Interviewer: The target is a bacterial GIY-YIG domain-containing protein.

Target sequence: MWYVYVLISEMDGRRYIGCSGDLQRRMREHEDGMVASTRARRPLKLIHTEQFGSRIDAMKREKFFKTGKGREFLKLSGF

Starting minibinder: DEEKRIKEFLIEILETVIEQLKTGSKKDVKLQIRQYIKILERLLKKTGASKEEIEAVIKILKKILESL

Computed backbone of the complex, before any changes:
């Protein structure tokens, strides 16, 4: 099971988008400061997830969310 | 223009669901559809724009969910 996830930084108000095969462990890694790209942006809040049966599909969705169209999609979704 | 943005949003949701139906996991597709229905129901309460289109997409998603 693969997840695309969207975090919001409570420090800067900006999103972080990633994907993982183990969502709980990945969230713990972010919380514990083990992810360099989000370490200085903590605290982080998980605001959206999507599930995929394959890593490739999750990676495609992550790439979409990082585009201008994907950003608008997240905004209209309430994220 | 808000109606245009909502139309594009609805299209993206439908395209995503169709693609997931092609890739085969009924459990994953059901979870995604339920999530989109909730998102659309919230949008329907917040906007006066494109209400009929939003409602139509919700009905389509519910029918797909029932067929799985």
């Amino acid at each position: 099971m693969w997840y695309v996830y969207v975090l919001i930084s409570e420090m800067d108000g900006r999103r972080y988008i990633g994907c993982s095969g183990d969502l709980q462990r990945r969230m713990r890694e972010h919380e514990d400061g083990m992810v360099a790209s989000t370490r200085a942006r903590r605290p982080l809040k998980l605001i959206h997830t999507e599930q995929f049966g394959s890593r490739i599909d999750a990676m495609k969705r992550e790439k979409f969310f990082k585009t201008g169209k994907g950003r608008e999609f997240l905004k209209l979704s309430g994220f | 223009d808000e109606e245009k943005r909502i139309k594009e949003f609805l299209i993206e949701i439908l395209e995503t669901v169709i693609e997931q139906l092609k890739t085969g996991s009924k459990k994953d597709v059901k979870l995604q559809i339920r999530q989109y229905i909730k998102i659309l129901e919230r949008l329907l309460k917040k906007t006066g724009a494109s209400k009929e289109e939003i409602e139509a997409v919700i009905k389509i998603l519910k029918k797909i969910l029932e067929s799985l």

Designer: All structures and binding effects here are computer predictions, not measurements.

Interviewer: What does T16S do in the first round?

Designer: It ranks about level, so the parent sequence stays. On the binder's first helix, Thr16 hydrogen-bonds to the target's Arg61, which serine only grazes. That bond seems dispensable here.

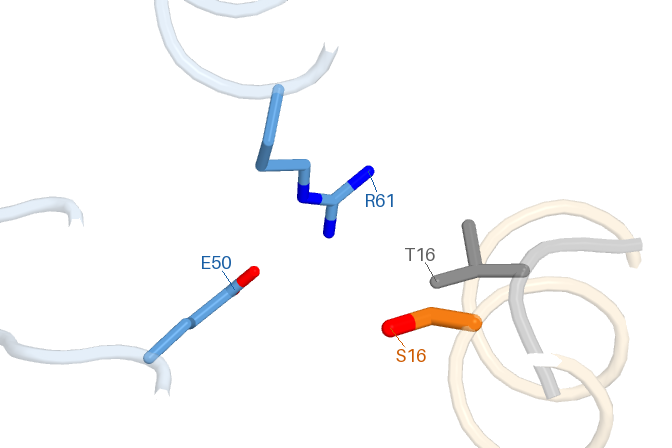
T16S near the target's Glu50 and Arg61, with the old side chain gray, the new one orange and target residues blue. In every panel, a dashed line is a polar contact in that particular model; the discussion ignores those that don't recur across predictions.

Interviewer: And R5K/I13M, on the same helix?

Designer: The pair is predicted to bind better and is carried forward. Lys5 rests against the target's Glu72, where arginine made a salt bridge, and Met13 takes over isoleucine's contact with the target's Phe73. Elsewhere, the binder's Gln20 gains a hydrogen bond to the target backbone, while its Asp28 and Arg42 lose theirs. Neither substitution can be credited alone.

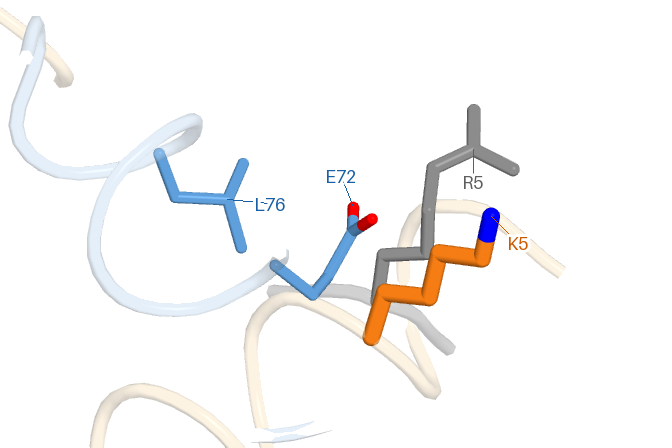
R5K with the target's Glu72 and Leu76.

Interviewer: What about D28V, on the second helix?

Designer: It is superior by the score and joins the parent sequence. Aspartate lay against the target's Gln51, whereas valine meets the target's Met1. A nonpolar side chain probably suits that methionine and is cheaper to bury than a charge, even though the binder's Tyr36 loses a hydrogen bond to the target's Glu50.

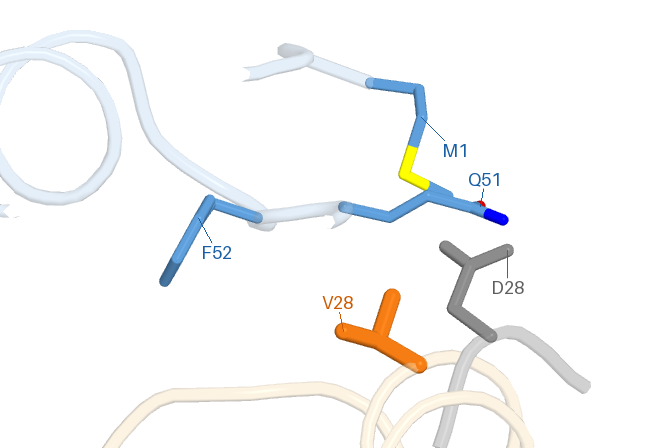
D28V with the target's Met1, Gln51 and Phe52.

Interviewer: How does E12P fare?

Designer: It is predicted to be severely damaging and is dropped. Glu12 forms a salt bridge with the target's Arg61 and lies against its Phe64 and Phe73. Proline keeps only Phe64 and, lacking a backbone NH, probably distorts the first helix.

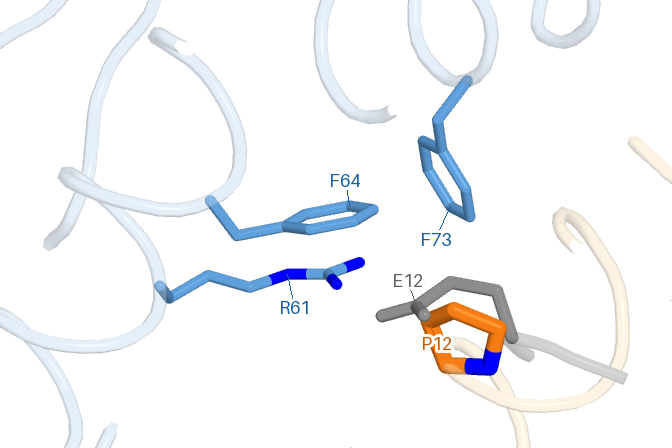
E12P with the target's Arg61, Phe64 and Phe73.

Interviewer: And F9T?

Designer: That ranks lower, so Phe9 stays. Its ring covers the target's Phe73, Leu76 and Ser77, while threonine reaches only Phe73. A small polar residue likely leaves this largely hydrophobic patch underfilled.

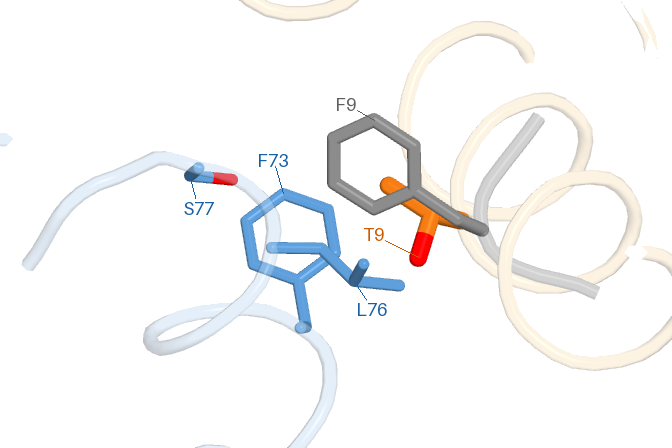
F9T with the target's Phe73, Leu76 and Ser77.

Interviewer: What happens with G24S/S25P, in the loop between those helices?

Designer: Together they are predicted to improve binding and are adopted. Neither position holds a lasting target contact before or after, and a salt bridge from Lys5 to the target's Glu72 drops out of the model, so contacts don't explain the gain. Removing glycine and adding proline may stiffen the loop.

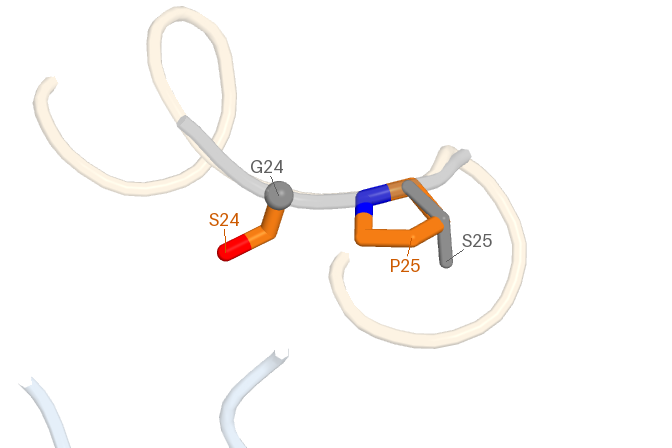
G24S/S25P, with no target residue close enough to draw.

Interviewer: What of K5F?

Designer: It is inferior by the score, and lysine remains. Lys5 brushes the target's Glu72 and Leu76, while phenylalanine only skims Leu76. The ring presumably gives up a polar partner for the glutamate without getting buried in return.

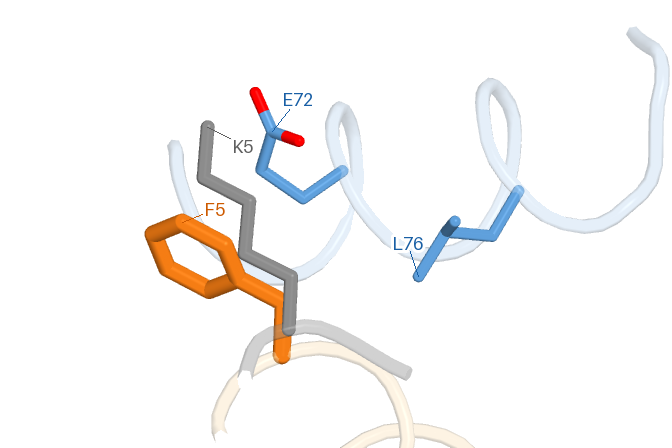
K5F with the target's Glu72 and Leu76.

Interviewer: And E12K/Y36L?

Designer: The combination is predicted to bind worse and is discarded. Lys12 keeps the target's Phe64 and Phe73 but loses the salt bridge, putting a positive charge near Arg61. Leu36 gives up tyrosine's hydrogen bond to that arginine and its contact with Phe73. Either substitution could be responsible.

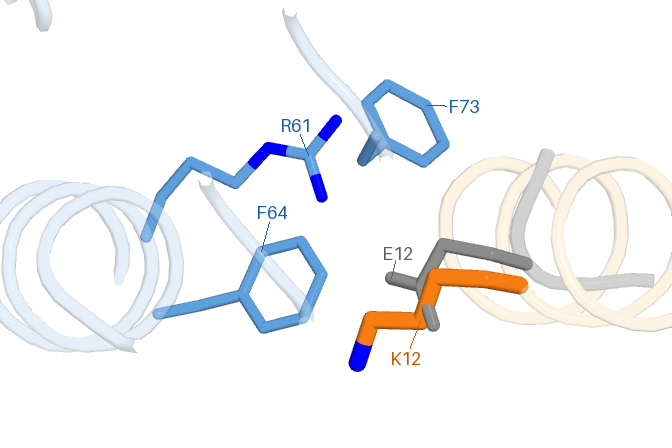
E12K with the target's Arg61, Phe64 and Phe73.

Interviewer: What does K5N/I6V do?

Designer: It is predicted to be tolerated, with no gain, so the parent sequence stands. Asn5 grazes the target's Glu72 and Leu76 as lysine does, and the shorter Val6 loses isoleucine's faint contact with Leu76. A positive charge at position 5 appears optional.

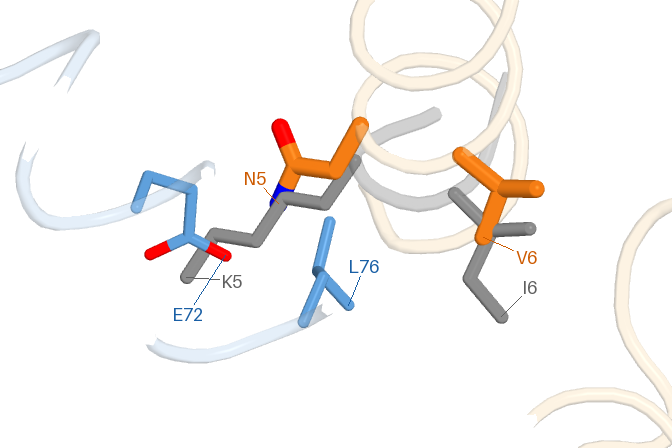
K5N/I6V with the target's Glu72 and Leu76.

Interviewer: How about E12N?

Designer: It ranks higher and becomes the parent sequence. Asparagine replaces the salt bridge to the target's Arg61 with a hydrogen bond and keeps Phe64 and Phe73. A neutral amide may sit more comfortably beside those rings while still satisfying the arginine. The binder's Gln20 also meets the target's Phe52, and Thr23 hydrogen-bonds to its Asp57, but both contacts appeared with E12K/Y36L too.

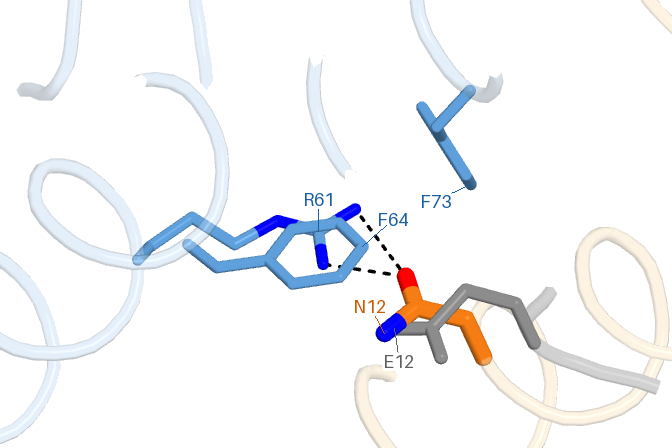
E12N with the target's Arg61, Phe64 and Phe73.

Interviewer: And E19A, further along that helix?

Designer: The ranking hardly moves, and Glu19 is retained. Alanine removes a negative charge close to the target's Asp57 and makes no lasting contact itself. The repulsion may be mild, or alanine may lose as much as it gains.

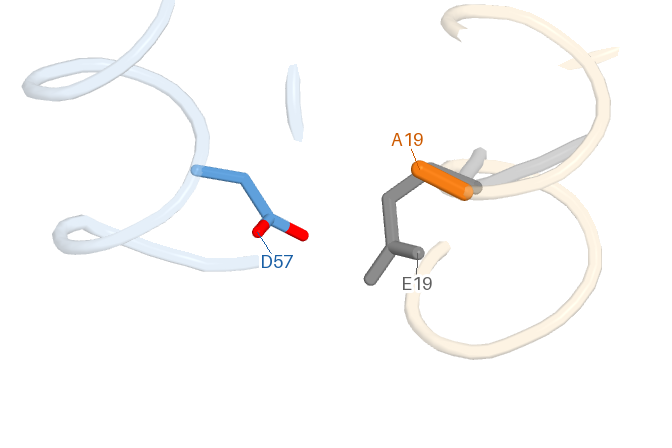
E19A with the target's Asp57.

Interviewer: What comes of F9I/Q20M?

Designer: Predicted binding is essentially unchanged, so neither is kept. Ile9 holds the target's Phe73 and Leu76 but not Ser77. Met20 still lies against the target's Phe52, but lacks glutamine's hydrogen bond to the Gln51 backbone. Opposing effects could be cancelling.

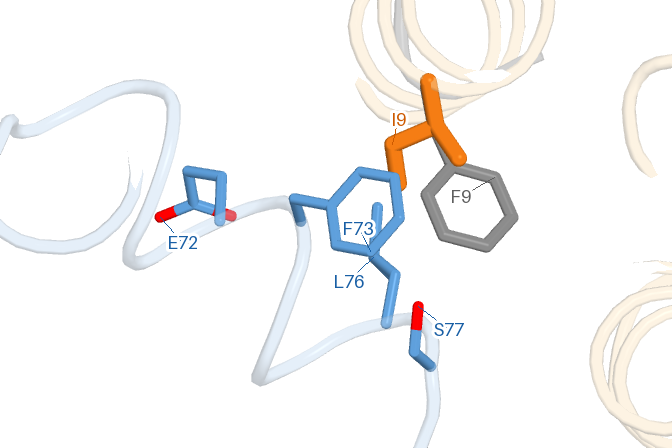
F9I with the target's Glu72, Phe73, Leu76 and Ser77.

Interviewer: And L31M, on the second helix?

Designer: It is predicted to be neutral, and Leu31 stays. Methionine settles against the target's Gln51, which leucine only brushes. Nonpolar contact with this polar residue apparently adds little.

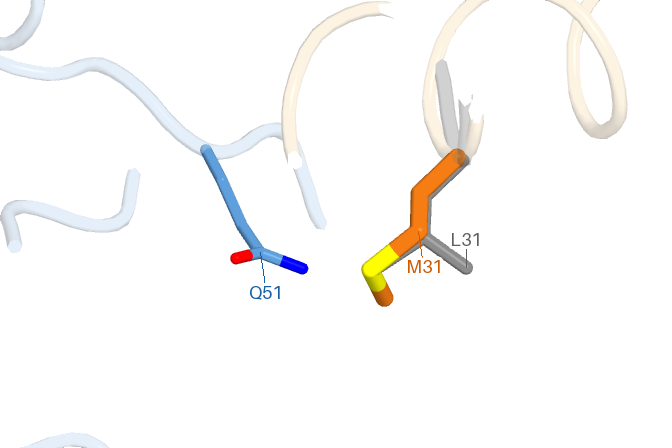
L31M with the target's Gln51.

Interviewer: What does F9L do?

Designer: It is predicted to be advantageous and is carried forward. Leucine keeps the target's Phe73 and Leu76 and gives up Ser77. Isoleucine reached the same residues, so contacts alone don't explain the gain. Leucine may fit better than the ring, and it favors helices more than isoleucine or threonine does.

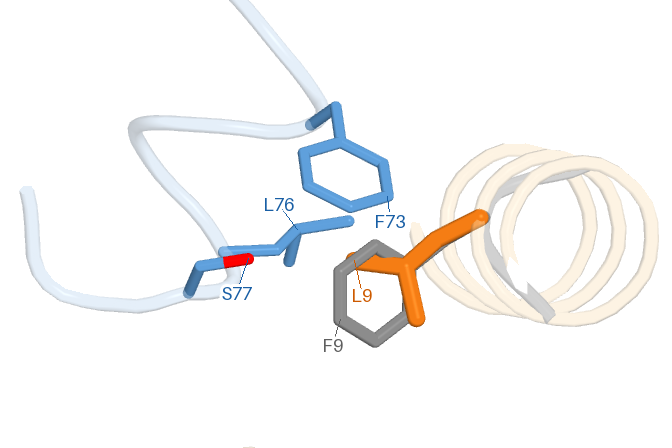
F9L with the target's Phe73, Leu76 and Ser77.

Interviewer: How does E19T compare?

Designer: It ranks alongside the parent sequence and is set aside. Threonine touches the target's Asp57 without glutamate's like charge. As with alanine, relieving that repulsion brings no evident benefit.

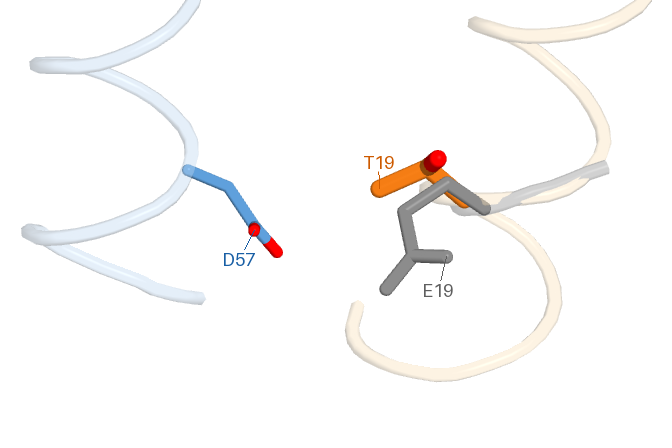
E19T with the target's Asp57.

Interviewer: And E55K, on the third helix?

Designer: There is no real difference by the score, so Glu55 remains. Neither side chain engages the target, which is probably why the charge reversal goes unnoticed.

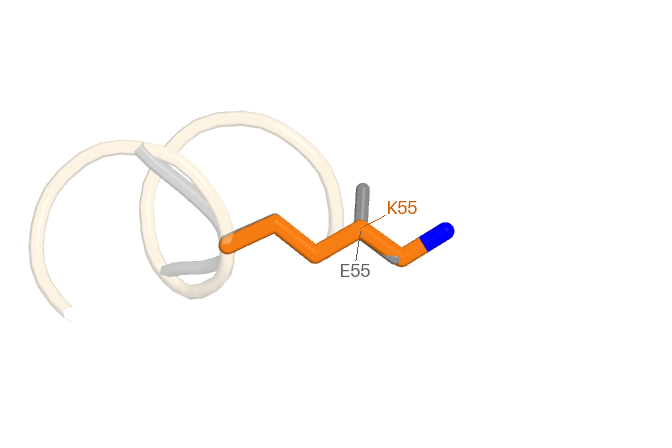
E55K, with no target residue close enough to draw.

Interviewer: What about L43F, on the second helix?

Designer: It is predicted to impair binding and is rejected. Phenylalanine presses against the target's Leu76, which leucine only skims, but the binder's Ile6 loses its contact with that residue. The ring may be crowding out its neighbor.

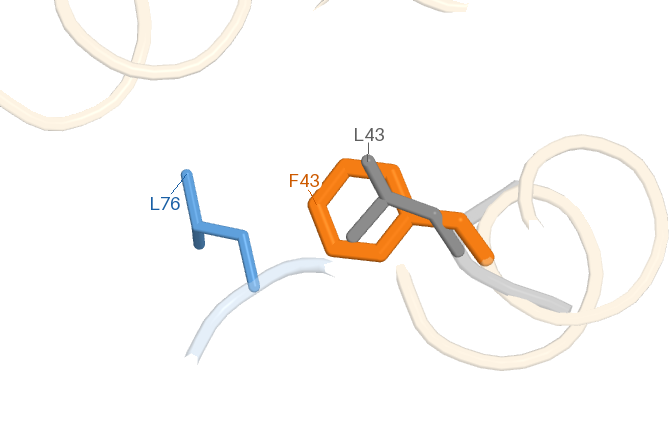
L43F with the target's Leu76.

Interviewer: Which design is best overall?

Designer: The one carrying R5K/F9L/E12N/I13M/G24S/S25P/D28V. It ranks far higher than the starting design, and its interface is modelled with confidence.

Final sequence: DEEKKIKELLINMLETVIEQLKTSPKKVVKLQIRQYIKILERLLKKTGASKEEIEAVIKILKKILESL

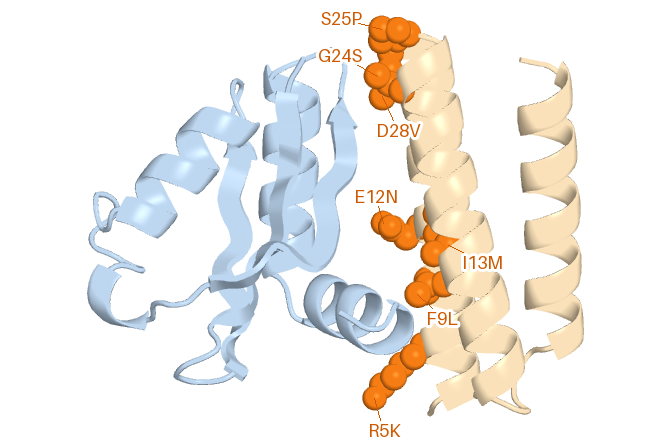
The final complex, with the target pale blue, the binder pale orange and side chains that differ from the start as orange spheres.

Interviewer: What does this target want from a binder?

Designer: The predictions favor hydrophobic cover for the target's helical patch around Phe73 and Leu76, supplied by the binder's Ile6, Leu9, Met13 and Tyr36, with Ile39 against neighboring Ser77 and Phe79. Leucine does best among the residues tried at position 9. The target's Arg61 takes hydrogen bonds from Asn12, Thr16 and Tyr36, and a neutral amide at position 12 is preferred to the salt bridge.

Along the target's strand, the binder's Gln20, Gln32 and Gln35 hydrogen-bond to the Gln51 backbone, Glu50 and the Thr49 backbone, respectively. Position 28 favors valine over aspartate beside the target's Met1. The binder's loop does better with Ser24 and Pro25 together, and in the final model Ser24 reaches the target's Gly53 backbone. Binder positions 16, 19, 31 and 55 accept the substitutions tried.

The predictions argue against proline at position 12 above all, and also against a small polar residue at 9, phenylalanine at 5 or 43, and lysine at 12 combined with leucine at 36.